# Substitutions in a nanobody directed at a TubC docking domain

The target was a TubC N-terminal docking domain-containing protein from Bacillaceae, possibly represented here by a single domain. Its binding site lay across a set of strands and neighbouring loops, with acidic, polar and hydrophobic side chains close together. The binder was a 112-residue nanobody.

Target sequence: MISQLLNEMYHLNIQLNIKDEKISLIYEDGVLTNDLKQKIKFNKKYLMKRLVENEIAIKKGFQIYNHGDLYEYRYGLGAFIYIERDLEGKSSAWIANYAKNENKPYKVTMISSNTTFDAAFNKAAGFIDWLNKKNGRRVG

Starting nanobody: EVQLVESGGGLVQAGGSLRLSCVASGISVDNVALAWYRQPPGNERDWVATIIRRQIFYADSVKGRFTVSRDNAKNTLYLQMNSLEPEDTATYYCWDLTNEIWGQGTLVTVSS

A model of the two together, with the target as the first chain:
Amino acid sequence: MISQLLNEMYHLNIQLNIKDEKISLIYEDGVLTNDLKQKIKFNKKYLMKRLVENEIAIKKGFQIYNHGDLYEYRYGLGAFIYIERDLEGKSSAWIANYAKNENKPYKVTMISSNTTFDAAFNKAAGFIDWLNKKNGRRVG
Amino acid sequence: EVQLVESGGGLVQAGGSLRLSCVASGISVDNVALAWYRQPPGNERDWVATIIRRQIFYADSVKGRFTVSRDNAKNTLYLQMNSLEPEDTATYYCWDLTNEIWGQGTLVTVSS
């Protein structure tokens, strides 16, 4: 739902910004129909939440796909952490390992299933923090 | 105990369609990574497709002809096979990448 709305805005070149915990829109004349304006107003709180979540994930080092439907973090050769939102608004996080030159994983470890985004993100971020601390301790 | 049981195999004419089922127990199909493999007679097992949540991956040889889906209420993974070719003849296996468990397989024979 929110990803579809953000995607609609993206294709219409409607830019959505957060400033001082408020949403502002930048757009060309005629692209913001009354129906779309009502959708944005109705979903304002959820839109703001998604943008904040995506900003936090980007700062943590995730790549983001389809406005926050999938988040990807590479921590090694063929080693990735994913966070996914489903159509019901639940999130899951997992680790996927790929063999060289393979476009499919050979191993998957689920670390969070059917939770809030915050719960899934915190588990994924915790694993990243653990990796960085462990590698820094071994190097230092 | 995790178990995977495949079914739906059989004899089908080239160009036909068939749907395979993989019924899981001991896991939820939406909480693990699952895959379909196939073993043609006298050959090694070949990867067909993998599903992780909403992410689906297909081998080039089956793209556009095969579709993976799940029914969470029935705890079942499906493989819809369309436009079948004699080269698709194989025993088809369900594989749980998360728990590393194979099913027993179901035979698909595509006649010319």
């Amino acid at each position: 739902m929110i990803s579809q709305l953000l995607n609609e805005m993206y294709h219409l070149n409607i830019q959505l910004n957060i400033k001082d915990e408020k949403i502002s829109l930048i757009y060309e004349d005629g692209v913001l129909t009354n129906d779309l304006k009502q959708k944005i107003k109705f979903n304002k709180k959820y839109l703001m939440k998604r943008l904040v979540e995506n900003e936090i994930a980007i700062k943590k080092g995730f790549q983001i796909y389809n406005h926050g439907d999938l988040y990807e973090y590479r921590y090694g050769l063929g080693a990735f952490i994913y966070i996914e939102r489903d159509l019901e608004g639940k999130s899951s996080a997992w680790i996927a390992n790929y063999a060289k030159n393979e476009n499919k994983p050979y191993k998957v470890t689920m670390i969070s299933s059917n939770t809030t985004f915050d719960a899934a993100f915190n588990k994924a971020a915790g694993f990243i923090d653990w990796l960085n601390k462990k590698n820094g301790r071994r190097v230092g | 105990e995790v178990q995977l049981v495949e079914s739906g195999g059989g004899l089908v004419q080239a160009g036909g369609s068939l749907r395979l089922s993989c019924v899981a127990s001991g896991i939820s199909v939406d909480n693990v990574a699952l895959a379909w493999y196939r073993q043609p007679p006298g050959n090694e097992r070949d990867w067909v497709a993998t599903i992780i949540r909403r992410q689906i991956f297909y081998a080039d040889s089956v793209k556009g002809r095969f579709t993976v889906s799940r029914d969470n209420a029935k705890n079942t993974l499906y493989l819809q096979m369309n436009s079948l070719e004699p080269e698709d003849t194989a025993t088809y296996y369900c594989w749980d990448l998360t728990n590393e468990i194979w099913g027993q397989g179901t035979l698909v024979t595509v006649s010319s």

All structures and binding changes were computed rather than measured, and reflect how a predictive model judged each variant's interface. Residues are numbered sequentially along each chain, without an antibody numbering scheme.

At the outset, the binder's CDR2 loop made most of the contacts, reaching the target's E84, D86, W94 and P105, among others, while CDR1, CDR3 and the framework made the remainder. Each round compared one substitution with the reference, meaning the best design up to that point.

## Round 1: R53P

When R53P was applied to the binder, predicted binding fell sharply. In CDR2, R53 had formed salt bridges with the target's E84 and D86, lain against S92 and W94, and hydrogen-bonded to N114. The variant could not be placed with confidence. Proline lacks arginine's reach and charge, and may also have distorted the loop.

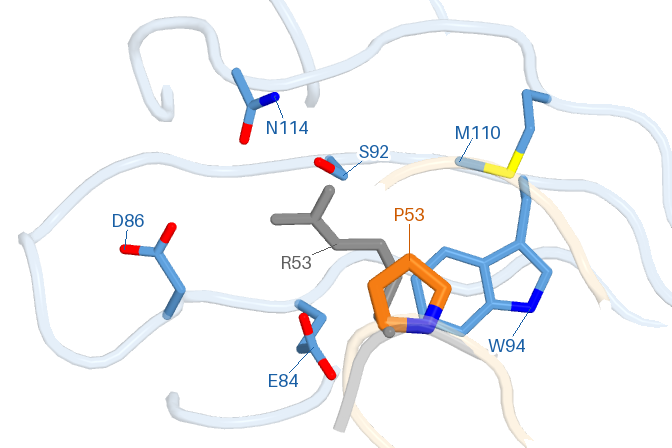
R53P laid onto the earlier pose near target E84, D86, W94 and N114, with the old side chain gray, the new one orange and target residues blue. Only one of the repeated predictions is pictured each time, with dashes for its possible hydrogen bonds; only those that persist from model to model count as bonds in the text.

## Round 2: R53D

According to the model, R53D likely diminished binding greatly, and no reliable complex emerged. Aspartate probably failed on two counts, being too short to span the target's W94 and N114 and bringing a negative charge near E84 and D86.

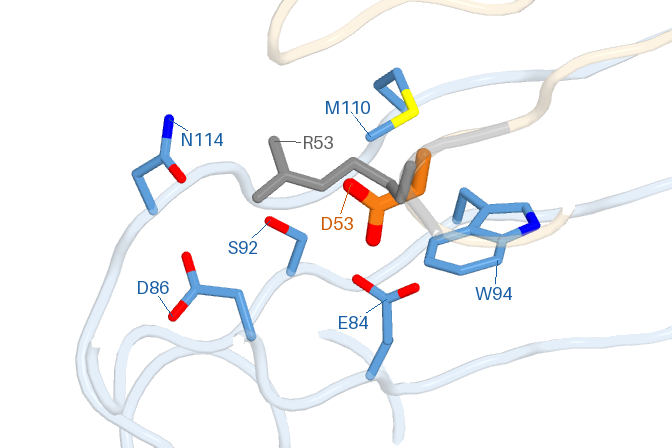
R53D laid onto the earlier pose, with target E84, D86, W94 and N114.

## Round 3: N31Y

The computed verdict on N31Y was strongly detrimental. The binder's N31, in CDR1, had hydrogen-bonded to the target's N114. With tyrosine the binding mode became uncertain, perhaps because a large ring did not fit this polar edge of the site.

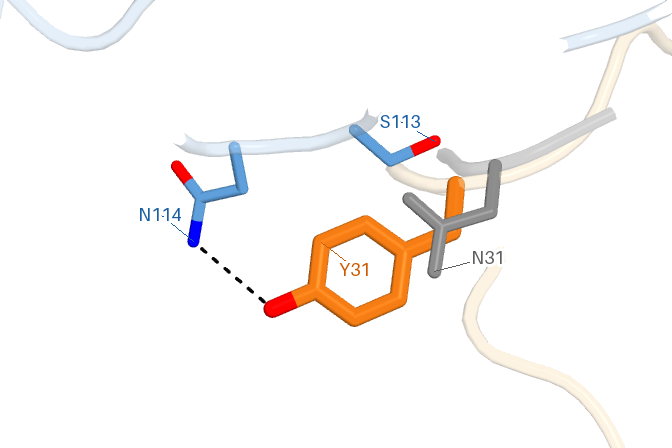
N31Y beside target S113 and N114.

## Round 4: N31D

Set against the reference, N31D was predicted to bind better, and it became the new reference. The hydrogen bond to the target's N114 gave way to glancing contact with M110, S113 and N114, so the contacts did not explain the gain. Aspartate did preserve asparagine's compact, polar shape, which may suit this position.

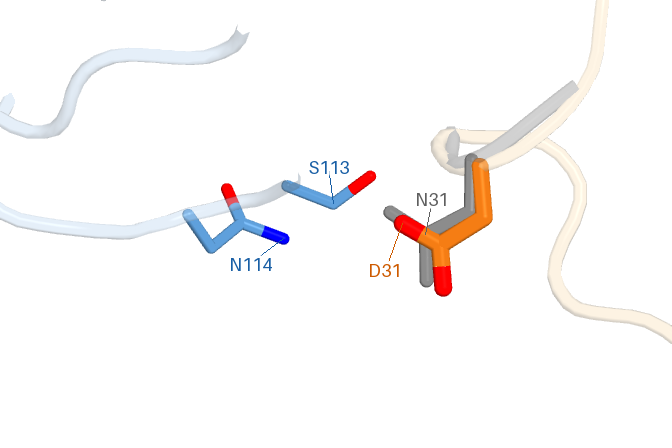
N31D beside target S113 and N114.

## Round 5: Q55R

With Q55R added, expected binding dropped steeply. In the N31D reference, Q55 of CDR2 rested against the target's L70 and W94 and hydrogen-bonded to E84. Arginine kept the packing but lost the bond, and formed no salt bridge in exchange. Glutamine's length and geometry apparently suited E84 better than a positive charge did.

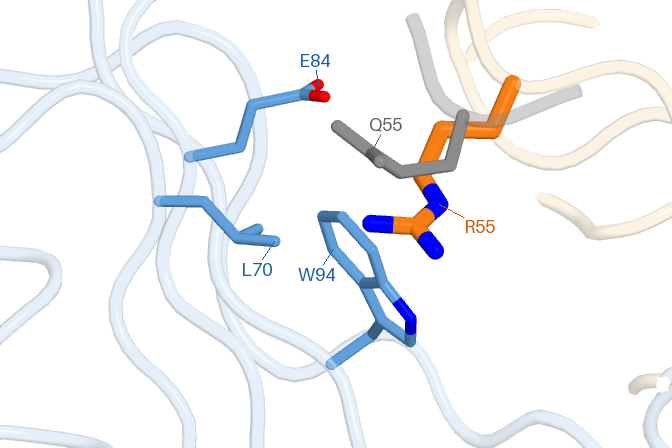
Q55R with target L70, E84 and W94.

## Round 6: F57Y

The model indicated that F57Y likely had little effect on binding, and it was not retained. Both rings at this CDR2 position lay along the target's loop residues N103, K104 and P105. Tyrosine added a hydrogen bond to the target's Y98, whose benefit may have been offset by the cost of removing water from the hydroxyl.

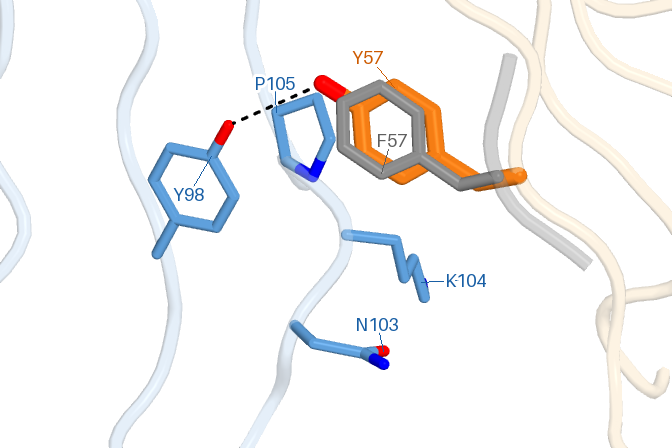
F57Y with target Y98, N103, K104 and P105.

## Round 7: L97Q

On assessment, L97Q was predicted to be severely detrimental. The binder's L97, in CDR3, had packed against the target's Y106, whereas the glutamine variant found no dependable orientation. A polar amide was probably a poor replacement for leucine's hydrophobic surface beside the aromatic ring.

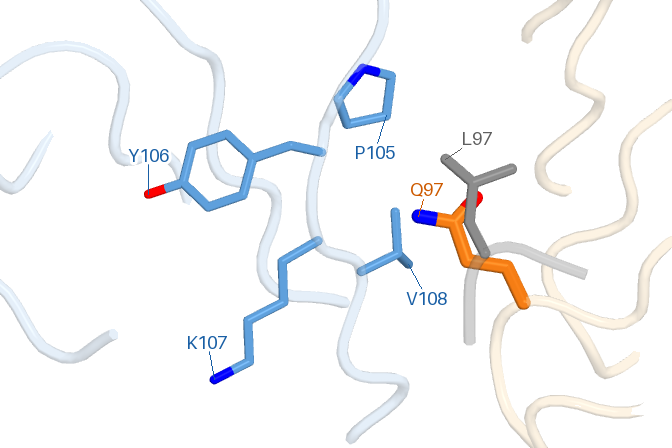
L97Q with target P105, Y106, K107 and V108.

## Round 8: T50M

Compared with the reference, T50M showed inferior predicted binding. T50 of CDR2 had only grazed the target's K104 and P105, and methionine made fuller contact with P105. The contacts alone did not account for the decline, although they showed that extra packing need not help.

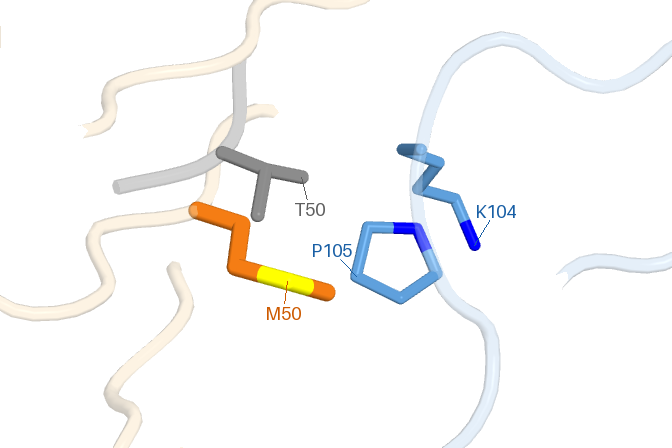
T50M beside target K104 and P105.

## Round 9: R53G

Once R53G was introduced, modelled binding fell drastically. In the N31D reference, R53 kept its earlier contacts, and also touched the target's M110 and hydrogen-bonded to S92. Glycine left no side chain to do any of this, and the complex was not confidently predicted. Since glycine adds neither rigidity nor negative charge, losing the long, basic side chain was probably damaging in itself.

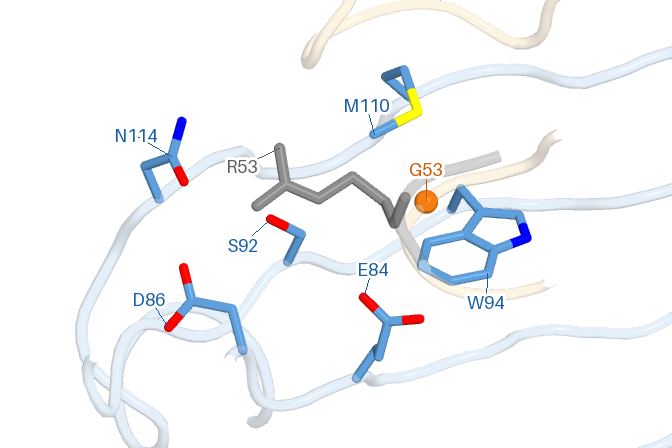
R53G laid onto the earlier pose, with target E84, D86, S92, W94, M110 and N114.

## Round 10: R54T

By the model's account, R54T likely weakened binding. R54 of CDR2 had lain over the target's E84 and D86, with one hydrogen bond from its own backbone to E84 and another to the backbone of the target's R85. Threonine kept the packing and backbone bond at E84 and gained a further bond there, but lost R85 and D86. Reach along this acidic strand seemed to matter more than the added bond.

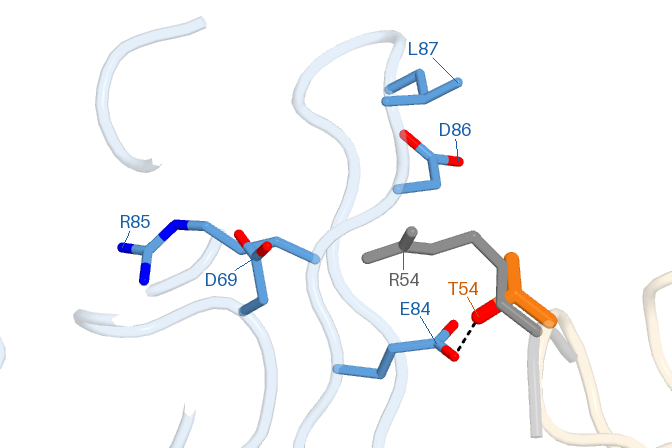
R54T with target E84, R85, D86 and L87.

## Round 11: R53D

Evaluated on the N31D background, R53D received a strongly unfavorable prediction, as it had in round 2. Again no credible pose replaced arginine's network of contacts. The change in CDR1 evidently did not compensate for a short, acidic side chain near the target's E84 and D86.

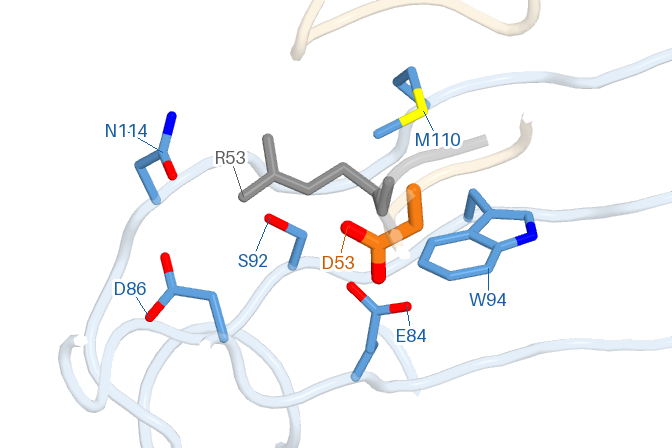
R53D laid onto the N31D design's pose, with target E84, D86, W94 and M110.

## Round 12: L97R

Relative to the reference, the predicted binding of L97R was far inferior. Leucine's contact with the target's Y106 gave way to an unresolved binding mode. Arginine can stack on aromatic rings, but the shared result with glutamine suggested that this position needed a nonpolar side chain.

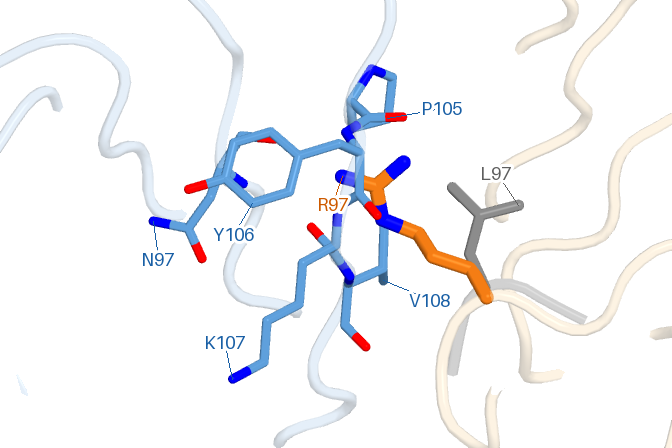
L97R with target P105, Y106, K107 and V108.

## Round 13: R53K

When R53K was applied, predicted binding rose greatly, and the variant carrying N31D and R53K became the reference. Lysine kept arginine's packing against the target's S92, W94 and M110 and its hydrogen bonds to S92 and N114, while adding one to S113. The salt bridges to E84 and D86 disappeared, so they were apparently dispensable. What proline, aspartate and glycine had lacked was more likely a long aliphatic stem ending in a positive hydrogen-bond donor, and lysine's smaller tip may have fitted the polar cluster better than arginine's.

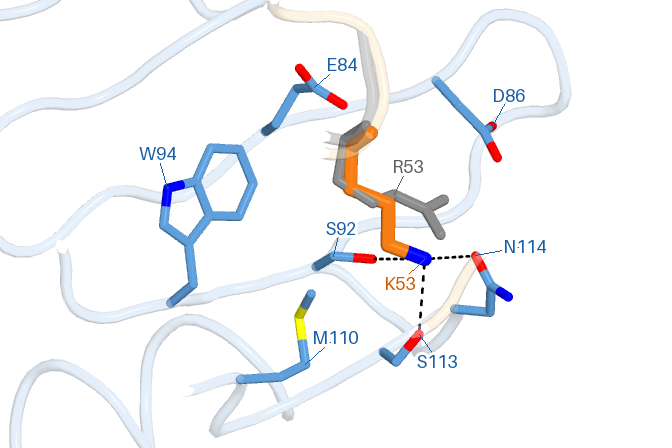
R53K with target E84, D86, S92, W94, M110, S113 and N114.

## Round 14: T50E

In the model's estimation, T50E likely left binding about the same, and the reference stood. Threonine had only brushed the target's K104, whereas glutamate formed a salt bridge with it and packed against P105. As with methionine, more contact brought no gain, although the charge pairing may explain why glutamate was tolerated.

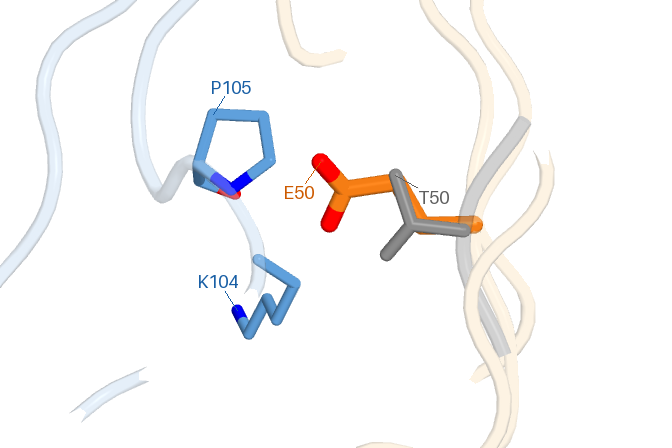
T50E beside target K104 and P105.

## Round 15: R54I

The predicted effect of R54I was highly detrimental. Arginine had covered the target's E84, D86 and L87 and made its hydrogen bonds to E84 and R85. Isoleucine retained only packing against E84, and the binder's neighbouring Q55 lost contact with the target's L70. Like threonine, it was short and branched, but it also lacked a polar group, which may explain the larger loss.

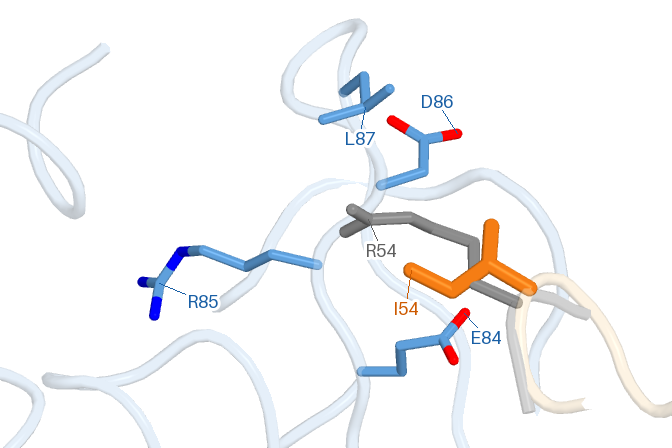
R54I with target E84, R85, D86 and L87.

## Round 16: I52K

Against the reference, I52K was predicted to bind far less well. I52 of CDR2 had nestled against the target's W94, V108 and M110, and the lysine variant yielded no trustworthy pose. Burying a charge in this hydrophobic patch was probably costly, even though lysine suited the adjacent position.

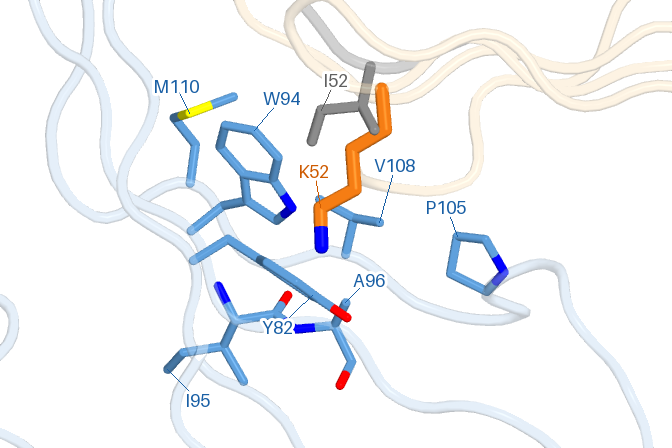
I52K laid onto the earlier pose, with target W94, P105, V108 and M110.

## The final design and the target's preferences

The best design carried N31D and R53K and was predicted to bind far better than the starting nanobody, with a confidently modelled interface.

Final nanobody: EVQLVESGGGLVQAGGSLRLSCVASGISVDDVALAWYRQPPGNERDWVATIIKRQIFYADSVKGRFTVSRDNAKNTLYLQMNSLEPEDTATYYCWDLTNEIWGQGTLVTVSS

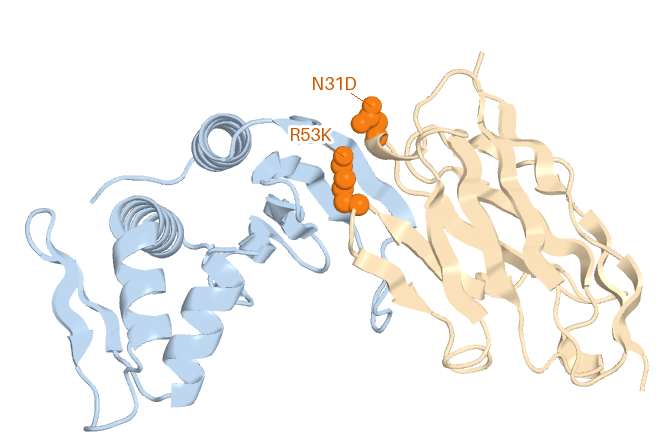
The final complex, with the target pale blue, the binder pale orange and the side chains changed by N31D and R53K as orange spheres.

In this complex, the binder's D30 and D31 hydrogen-bonded to the target's N114 and S113, respectively. The binder's A33 and T98 met the target's V108, and its framework residue W47 lay against K104. Of these binder positions, only 31 had been varied.

The predictions favored an interface carried by CDR2. They preferred hydrophobic isoleucine at binder position 52, against the target's W94, V108 and M110, and lysine at 53, reaching S92, S113 and N114. Arginine at 54 suited the stretch from E84 to L87, glutamine at 55 supplied a hydrogen bond to E84, and either phenylalanine or tyrosine served at 57. Outside CDR2, they favored compact aspartate at 31 and leucine at 97, against the target's Y106.

The predictions disfavored charge at 52, polar residues at 97, a bulky ring at 31, short side chains at 53 or 54, and arginine at 55. Added contacts at 50 and 57 brought no predicted benefit, and methionine at 50 was unfavorable.